Design review of a minibinder against a DUF6898 protein

A phenylalanine marks this site, offering its backbone to the strand of an 83-residue minibinder. It belongs to the target, a DUF6898 domain-containing protein from Rhodospirillales, whose binding surface mixes hydrophobic side chains with glutamates. All structures and effects described here are computed, and none was measured by experiment.

Target sequence: MAGDIDVGEVLFEFIRVGNAVKVTAFHVPTLTEISIVGARGASEAHLKLLGLKRLEYVLAKQRGEG

Starting binder sequence: QKYVIISVSSDGGKRSEGELREIFERLLSVFRRAARRMGLRERRRLALRLMRIFRRALEENDDPDARELYREFRSKLERIVEQ

Computed backbone of the complex, before any changes:
Amino acid sequence: MAGDIDVGEVLFEFIRVGNAVKVTAFHVPTLTEISIVGARGASEAHLKLLGLKRLEYVLAKQRGEG
Amino acid sequence: QKYVIISVSSDGGKRSEGELREIFERLLSVFRRAARRMGLRERRRLALRLMRIFRRALEENDDPDARELYREFRSKLERIVEQ
């Protein structure tokens, strides 16, 4: 495919647990979910980028591109 | 790239009815688009995930209107799952 994961929706959740934030990125078309853990004070934008990057890696592996 | 972003926080406080309705419609729209290409098992998985996300968005709202909104959301998703 020309684009990596340029189709479909991704749902992010930020769940605070103590001094940590669990960030879940869920790719709707494939029902693929990843999670990362960050510090509670970390930038939400940065956590989204990290979550998206990990999600894209997993999706590429599922397609055999990796 | 096109992404739908839903943020849920356990200590983010109570959401307004307008905010809840926006989340409701966005999640429902996501489900309707995705469900068309899914079998029953996948539709059930997605519906359960969306219900969990919406319940978290309502977590700090415990009034009767919020409870009814959740029931409405669940009902709409269940109808789509069975079709």
């Amino acid at each position: 495919m020309a684009g990596d994961i340029d189709v479909g929706e991704v749902l992010f959740e930020f769940i605070r647990v103590g001094n940590a934030v669990k960030v879940t990125a869920f790719h709707v078309p494939t029902l693929t979910e990843i999670s990362i853990v960050g510090a509670r004070g970390a930038s939400e934008a940065h956590l989204k980028l990290l979550g998206l990057k990990r999600l894209e890696y997993v999706l590429a592996k599922q397609r055999g591109e990796g | 790239q096109k992404y739908v972003i839903i943020s849920v926080s356990s200590d983010g406080g109570k959401r307004s009815e307008g905010e809840l309705r926006e989340i409701f419609e966005r999640l429902l729209s996501v489900f309707r688009r995705a469900a068309r290409r899914m079998g029953l098992r996948e539709r059930r998985r997605l519906a359960l995930r969306l219900m969990r996300i919406f319940r978290r968005a309502l977590e700090e709202n415990d009034d009767p209107d919020a409870r009814e909104l959740y029931r409405e959301f669940r009902s709409k998703l269940e109808r789509i799952v069975e079709q």

Mutant 1. S10A/A34F/L46K changes L46 on binder helix 2, which rests on target F26, V28 and L31, and residues that only graze target R16 (S10) and V28 (A34). It is predicted to weaken binding greatly, so the starting design stays. No reliable complex emerges. A charged lysine on that hydrophobic patch is a likely cause, though the bulky phenylalanine could also interfere.

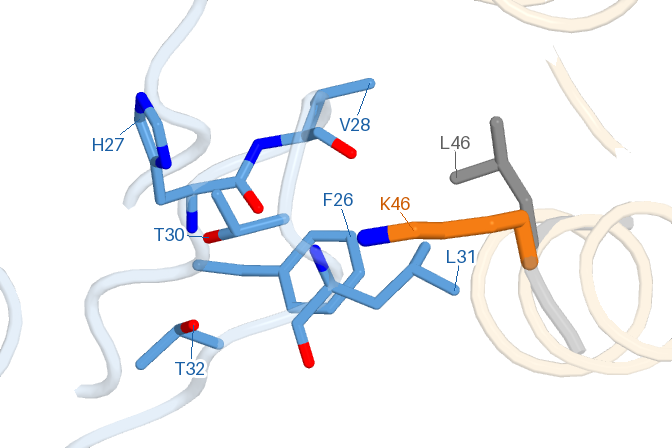
L46K laid onto the earlier pose, with the old side chain gray, the new one orange and target residues, including F26, V28 and L31, blue. These views use one predicted model apiece and draw its polar contacts as dashes; some don't hold up in repeat predictions, and the text doesn't count them.

Mutant 2. V8D/R33H/A34D alters the binder strand, where V8 pairs with the backbone of target F14, and helix 1, where R33 forms a salt bridge with target E9 and A34 lies near target V28. The model suggests that it leaves affinity far lower than before. The binder cannot be placed with confidence, perhaps because aspartates suit neither the hydrophobic nor the acidic parts of this surface.

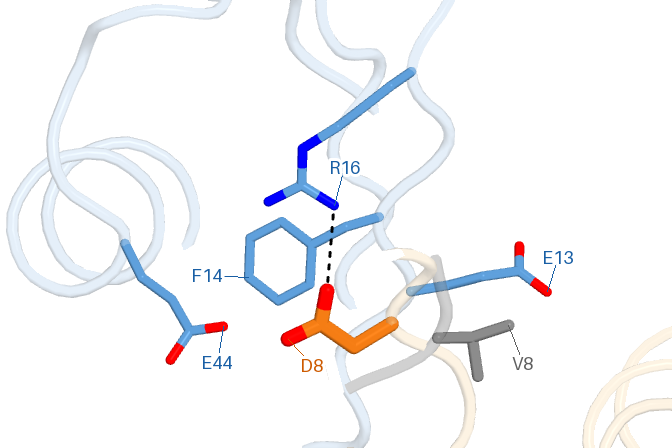
V8D with target E13, F14, R16 and E44.

Mutant 3. K14G/A34G/E42Q replaces a loop lysine with no lasting contact, the alanine beside target V28, and a helix 2 glutamate lying against target L31. Predicted affinity is maintained, and the starting design remains the best design so far. Binder G34 and Q42 keep the same contacts, which suggests that position 42 needs no charge to sit against a leucine.

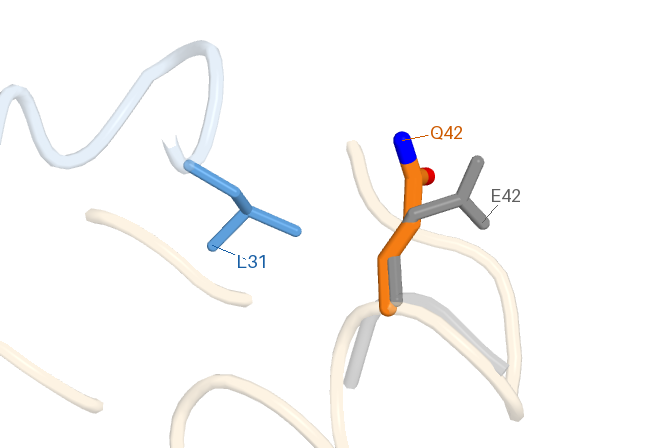
E42Q with target L31.

Mutant 4. Y3M/S9T/I53H touches the loops flanking the strand, and helix 2. Binder Y3 contacts target V10 and L52 and hydrogen bonds to target E56, S9 bonds to target R16, and I53 covers target L11 and E13. The substitutions are expected to weaken binding sharply. No dependable pose results. Losing the tyrosine's ring and hydroxyl could be responsible, as could a polar histidine over target L11.

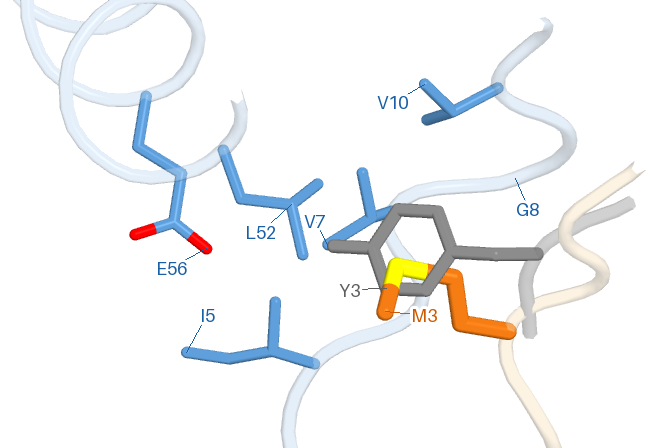
Y3M with target V7, V10, L52 and E56.

Mutant 5. V4R/V8I/E42Q changes the strand valines that meet target E9 and F14, along with the glutamate on target L31. The model suggests that it leaves affinity higher than before, and it becomes the best design so far. Binder R4 forms a salt bridge with target E9 and backbone hydrogen bonds with target G8 and V10, while I8 pairs with target F12 as well as F14. Binder S9 gains a bond to target E44, Y3 leaves target L52, and Q42 stays on target L31. Longer strand pairing and matched charges probably explain the gain, although no substitution is isolated.

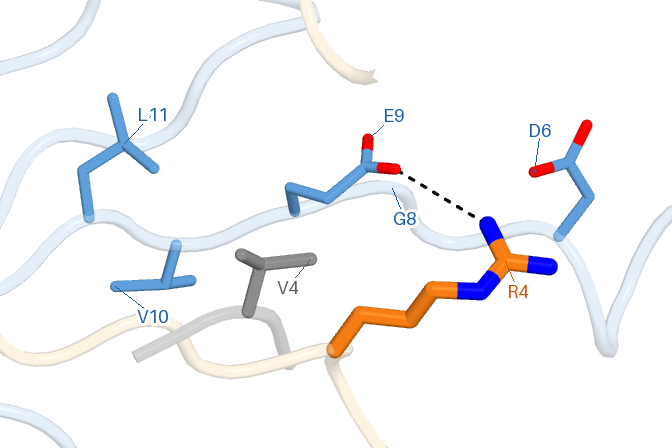
V4R with target G8, E9 and V10.

Mutant 6. I8L/V30L/L50Q alters I8, paired with target F12 and F14, V30 of helix 1, against target E9 and V28, and L50 of helix 2, which skims target L11. Relative to the best design so far, computed affinity decreases steeply. Yet the pairing persists, binder L30 adds target L11, and binder D11 gains a salt bridge to target R40. These contacts do not explain the loss; glutamine may disturb the binder's own hydrophobic packing.

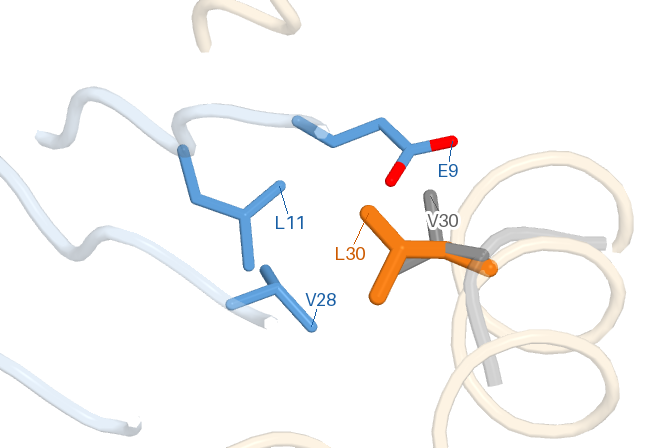
V30L with target E9, L11 and V28.

Mutant 7. K2A/S9Q/M38L changes binder loops: K2 brushes target V7, S9 bonds to target E44, and M38 rests on target L31. It has no appreciable effect on predicted binding and is not kept. All the new side chains make only faint contact, and binder V30 leaves target E9. New contacts from binder Y3 to target L52 and from S10 to target E13 may compensate.

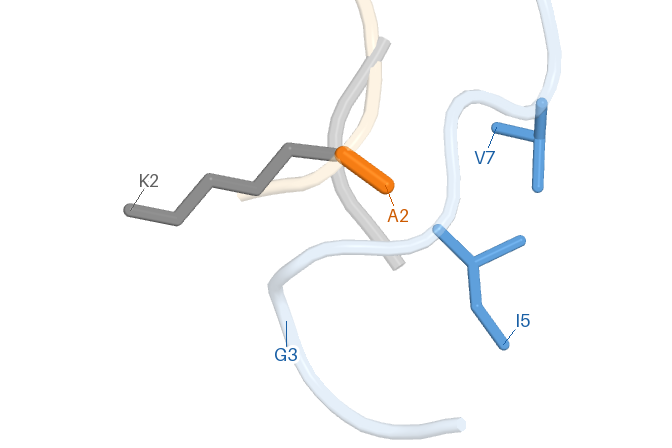
K2A with target G3, I5 and V7.

Mutant 8. K2Y/R33N/R49H replaces the lysine near target V7 and the arginines that form salt bridges with target E9 (R33) and target E13 and E33 (R49, also lying on target F26). The model suggests that it leaves affinity about where it was, and it is not adopted. Binder Y2 pairs with the backbone of target I5 and V7, and H49 stays on target F26, but those salt bridges vanish and binder R56 leaves target I15. Either the added pairing offsets the losses or the bridges contribute little.

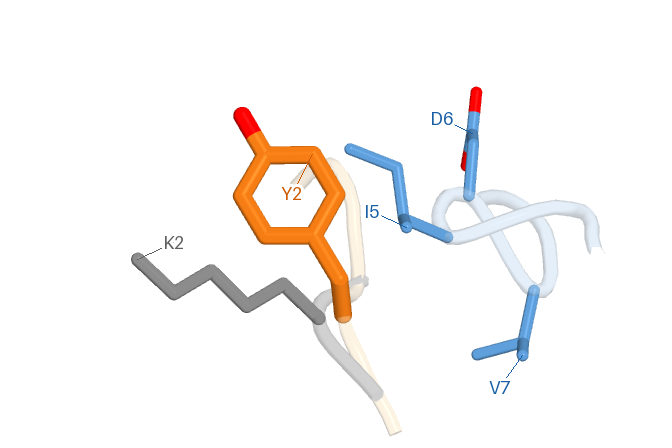
K2Y with target I5, D6 and V7.

Mutant 9. R4K/S10V exchanges the strand arginine bridging to target E9 and the loop serine bonded to the backbone of target F14. Modelled affinity is maintained, so the best design so far stands. Binder K4 keeps the backbone pairing without the salt bridge, and binder V10 lies against target E13 and I15. Binder S9 loses target E44 and I53 loses target L11. The valine's packing may balance these losses, or the pairing may matter more than the bridge.

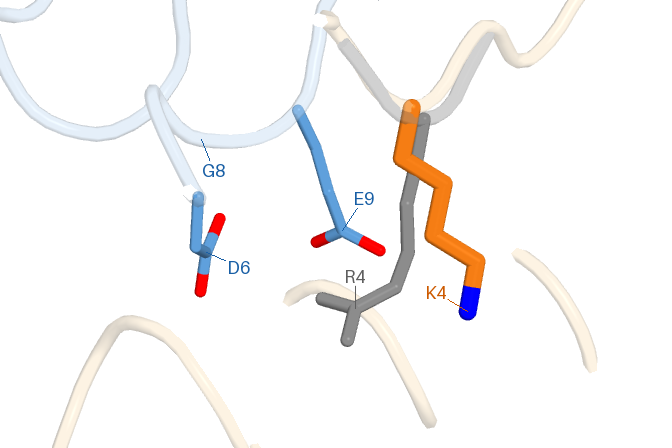
R4K with target D6, G8 and E9.

Mutant 10. I6L/S10A changes the same serine and strand residue I6, which pairs with target V10 and F12 and lies on target L11. It is predicted to have essentially no effect on binding and is set aside. Binder L6 reproduces the isoleucine's contacts, and A10 keeps the backbone bond while touching target F14 and I15. Binder Y3 reaches target L52, and R52 bridges to target E33. Either aliphatic side chain appears to serve at position 6.

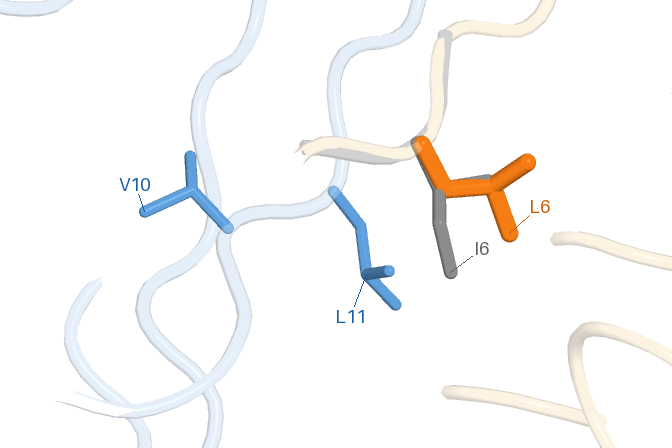
I6L with target V10 and L11.

Mutant 11. I5V/L27I/R33E alters binder I5, on target F12 and L52, and the helix 1 residues L27, on target L11, and R33, bridged to target E9. The model suggests that it leaves affinity much lower than before. Binder V5 and I27 keep their contacts, but E33 has no stable partner. Binder I8 and S10 lose their backbone bonds to target F14, and S9 shifts there from target E44. Since asparagine at position 33 is tolerated in mutant 8, repulsion from target E9 is a likelier cause than the missing bridge alone, though the other substitutions may contribute.

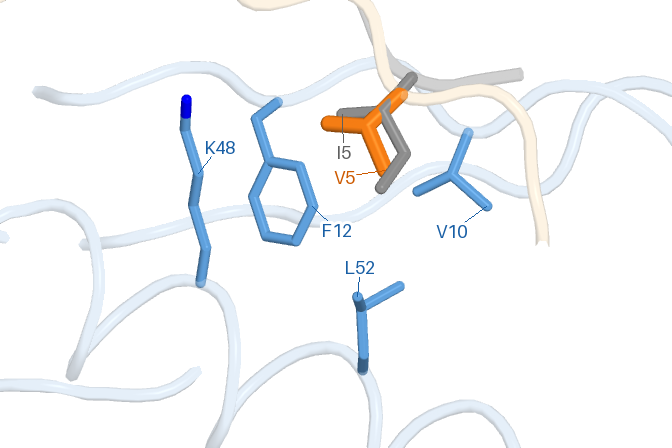
I5V with target V10, F12, K48 and L52.

Mutant 12. V30R/M38W/R45I replaces the valine against target E9 and V28, and the loop methionine and helix 2 arginine that both meet target L31. Against the best design so far, expected affinity decreases greatly. The model finds no convincing arrangement of the pair. Arginine and tryptophan may be too large for the space around target V28 and L31, where a buried charge would also be costly.

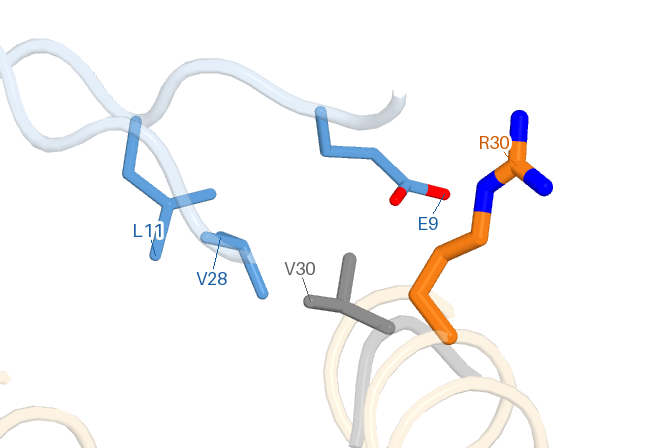
V30R laid onto the earlier pose, with target E9, L11 and V28.

Mutant 13. R49V/R56H changes helix 2, where R49 lies on target F26 and bridges to target E13 and E33, and R56 bridges to target E13 and touches target I15. It improves predicted binding and is carried forward. Binder V49 stays on target F26, H56 hydrogen bonds to target E13 while contacting it and I15, and R52 takes over the bridge to target E33. Binder V30 and I53 lose target E9 and E13, respectively. Compact side chains may cover this surface at less cost in flexibility than arginines, but their separate effects are unknown.

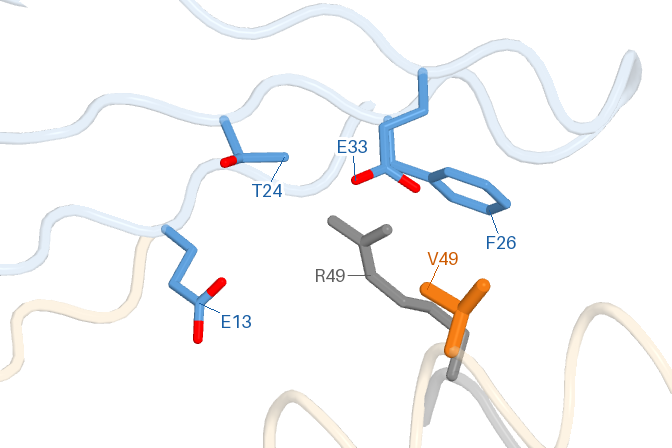
R49V with target E13, T24, F26 and E33.

Mutant 14. K2H/R33E/L46A replaces the lysine near target V7, the arginine paired with target E9, and the leucine on target F26, V28 and L31. The model suggests that it leaves affinity far lower than before. No trustworthy pose is available to inspect. Alanine probably leaves the hydrophobic patch uncovered and glutamate may repel target E9, consistent with mutants 1 and 11.

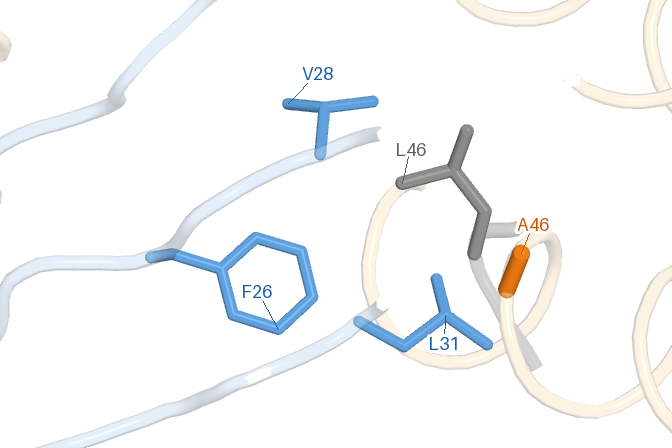
L46A with target F26, V28 and L31.

Mutant 15. D11L/L27V changes a loop aspartate and a helix 1 leucine, now in only glancing contact with target R16 and L11, respectively. Computed affinity decreases markedly. Binder L11 settles on target F14, R16 and V21, while V27 has no lasting contact. Binder Y3 and I8 gain some packing, but I8 and S10 lose their backbone bonds to target F14, and S9 moves there from target E44. Mutant 11 shows the same slippage and also changes binder L27, so that leucine may help hold the strand in place.

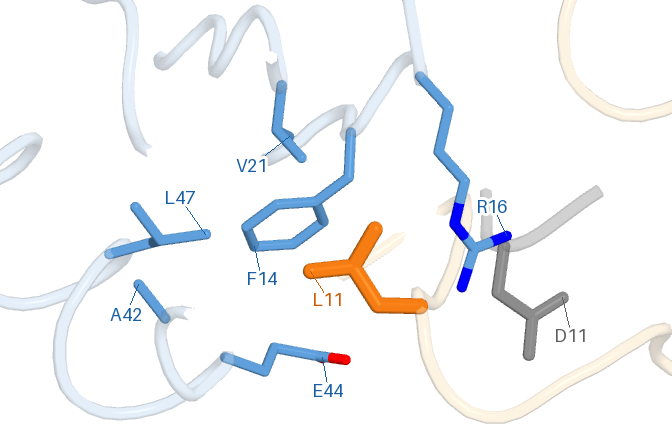
D11L, with the old binder laid onto the new pose, and target F14, R16, V21 and E44.

Mutant 16. Q1S/D11S/E25D alters the aspartate near target R16, plus the binder's first residue and a helix 1 glutamate, neither of which holds a contact. It is predicted to improve binding and becomes the best design so far. Binder S1 grazes target L52, S11 and D25 have no steady partner, and S10 gains a backbone hydrogen bond to target E44. Direct contacts explain little here; removing the aspartate's charge may let the loop approach that glutamate.

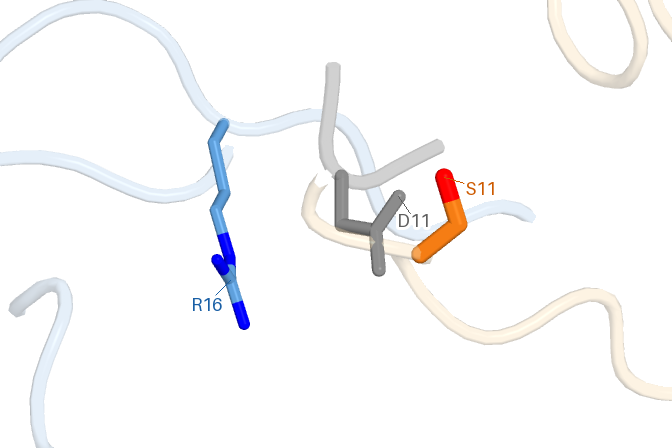
D11S with target R16.

Mutant 17. I6L/S10A returns on the new background, where binder I6 still meets target V10, L11 and F12, and S10 touches target F14 and R16 and bonds to target E44. The model suggests that it leaves affinity roughly unchanged, and it is not retained. Binder L6 again matches isoleucine, A10 bonds to the backbone of target F14 instead of E44, and V30 regains target E9. This looks like an even exchange.

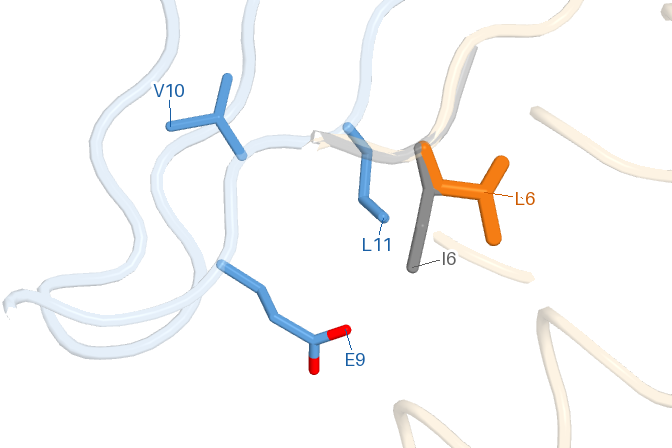
I6L with target E9, V10 and L11.

Mutant 18. R4N/I5Y/S9R changes the arginine bridged to target E9, the isoleucine on target F12, K48 and L52, and the serine bonded to target E44. With the best design so far as reference, predicted affinity decreases. Binder N4 keeps the pairing but not the bridge, and Y5 trades target K48 for V10. Binder R9 lies on target F14 and bridges to target E44, which loses its bond to binder S10. As mutant 9 tolerates losing the bridge at position 4, the missing charge, the tyrosine's bulk or the altered loop may matter more.

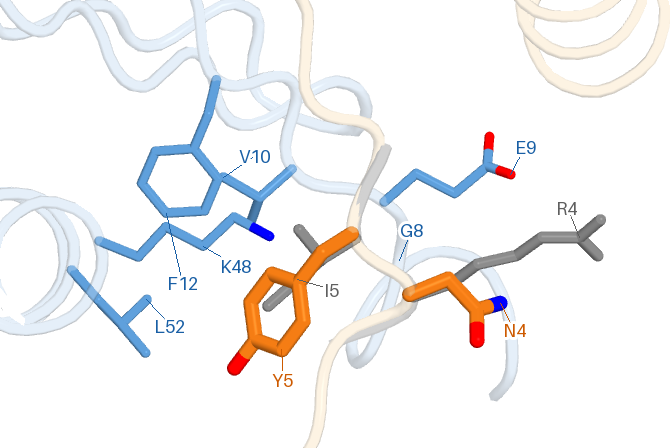
R4N and I5Y with target E9, V10, F12, K48 and L52.

The best design overall is mutant 16, which accumulates Q1S/V4R/V8I/D11S/E25D/E42Q/R49V/R56H and is predicted to bind far better than the start.

Final binder sequence: SKYRIISISSSGGKRSEGELREIFDRLLSVFRRAARRMGLRQRRRLALVLMRIFRHALEENDDPDARELYREFRSKLERIVEQ

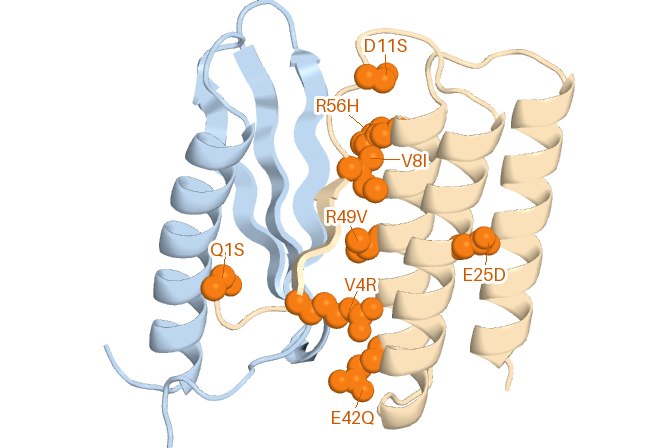
The final complex, with the target pale blue, the binder pale orange and side chains that differ from the start as orange spheres.

The predictions favor a binder strand whose positions 4, 6 and 8 pair with the target backbone from G8 to F14. The preferred strand has arginine at 4 beside target E9, with lysine tolerated, and isoleucines at 5, 6 and 8, with leucine also serving at 6. Binder Y3 covers target V10 and L52 at one end, and small uncharged residues at 9 to 11 suit the loop near target E44 at the other.

On the helices, the favored designs keep L27, V30, L46, L50 and I53 hydrophobic, around target L11, F26, V28 and L31. They have arginines at 33 and 52 opposite target E9 and E33, and prefer valine at 49 together with histidine at 56 over the original arginines. Although every mutant combines substitutions, the predictions argue against charge at 8, 30 or 46, an acid at 33, a small residue at 46, polar residues at 50 or 53, and changes that loosen the strand's pairing with target F14.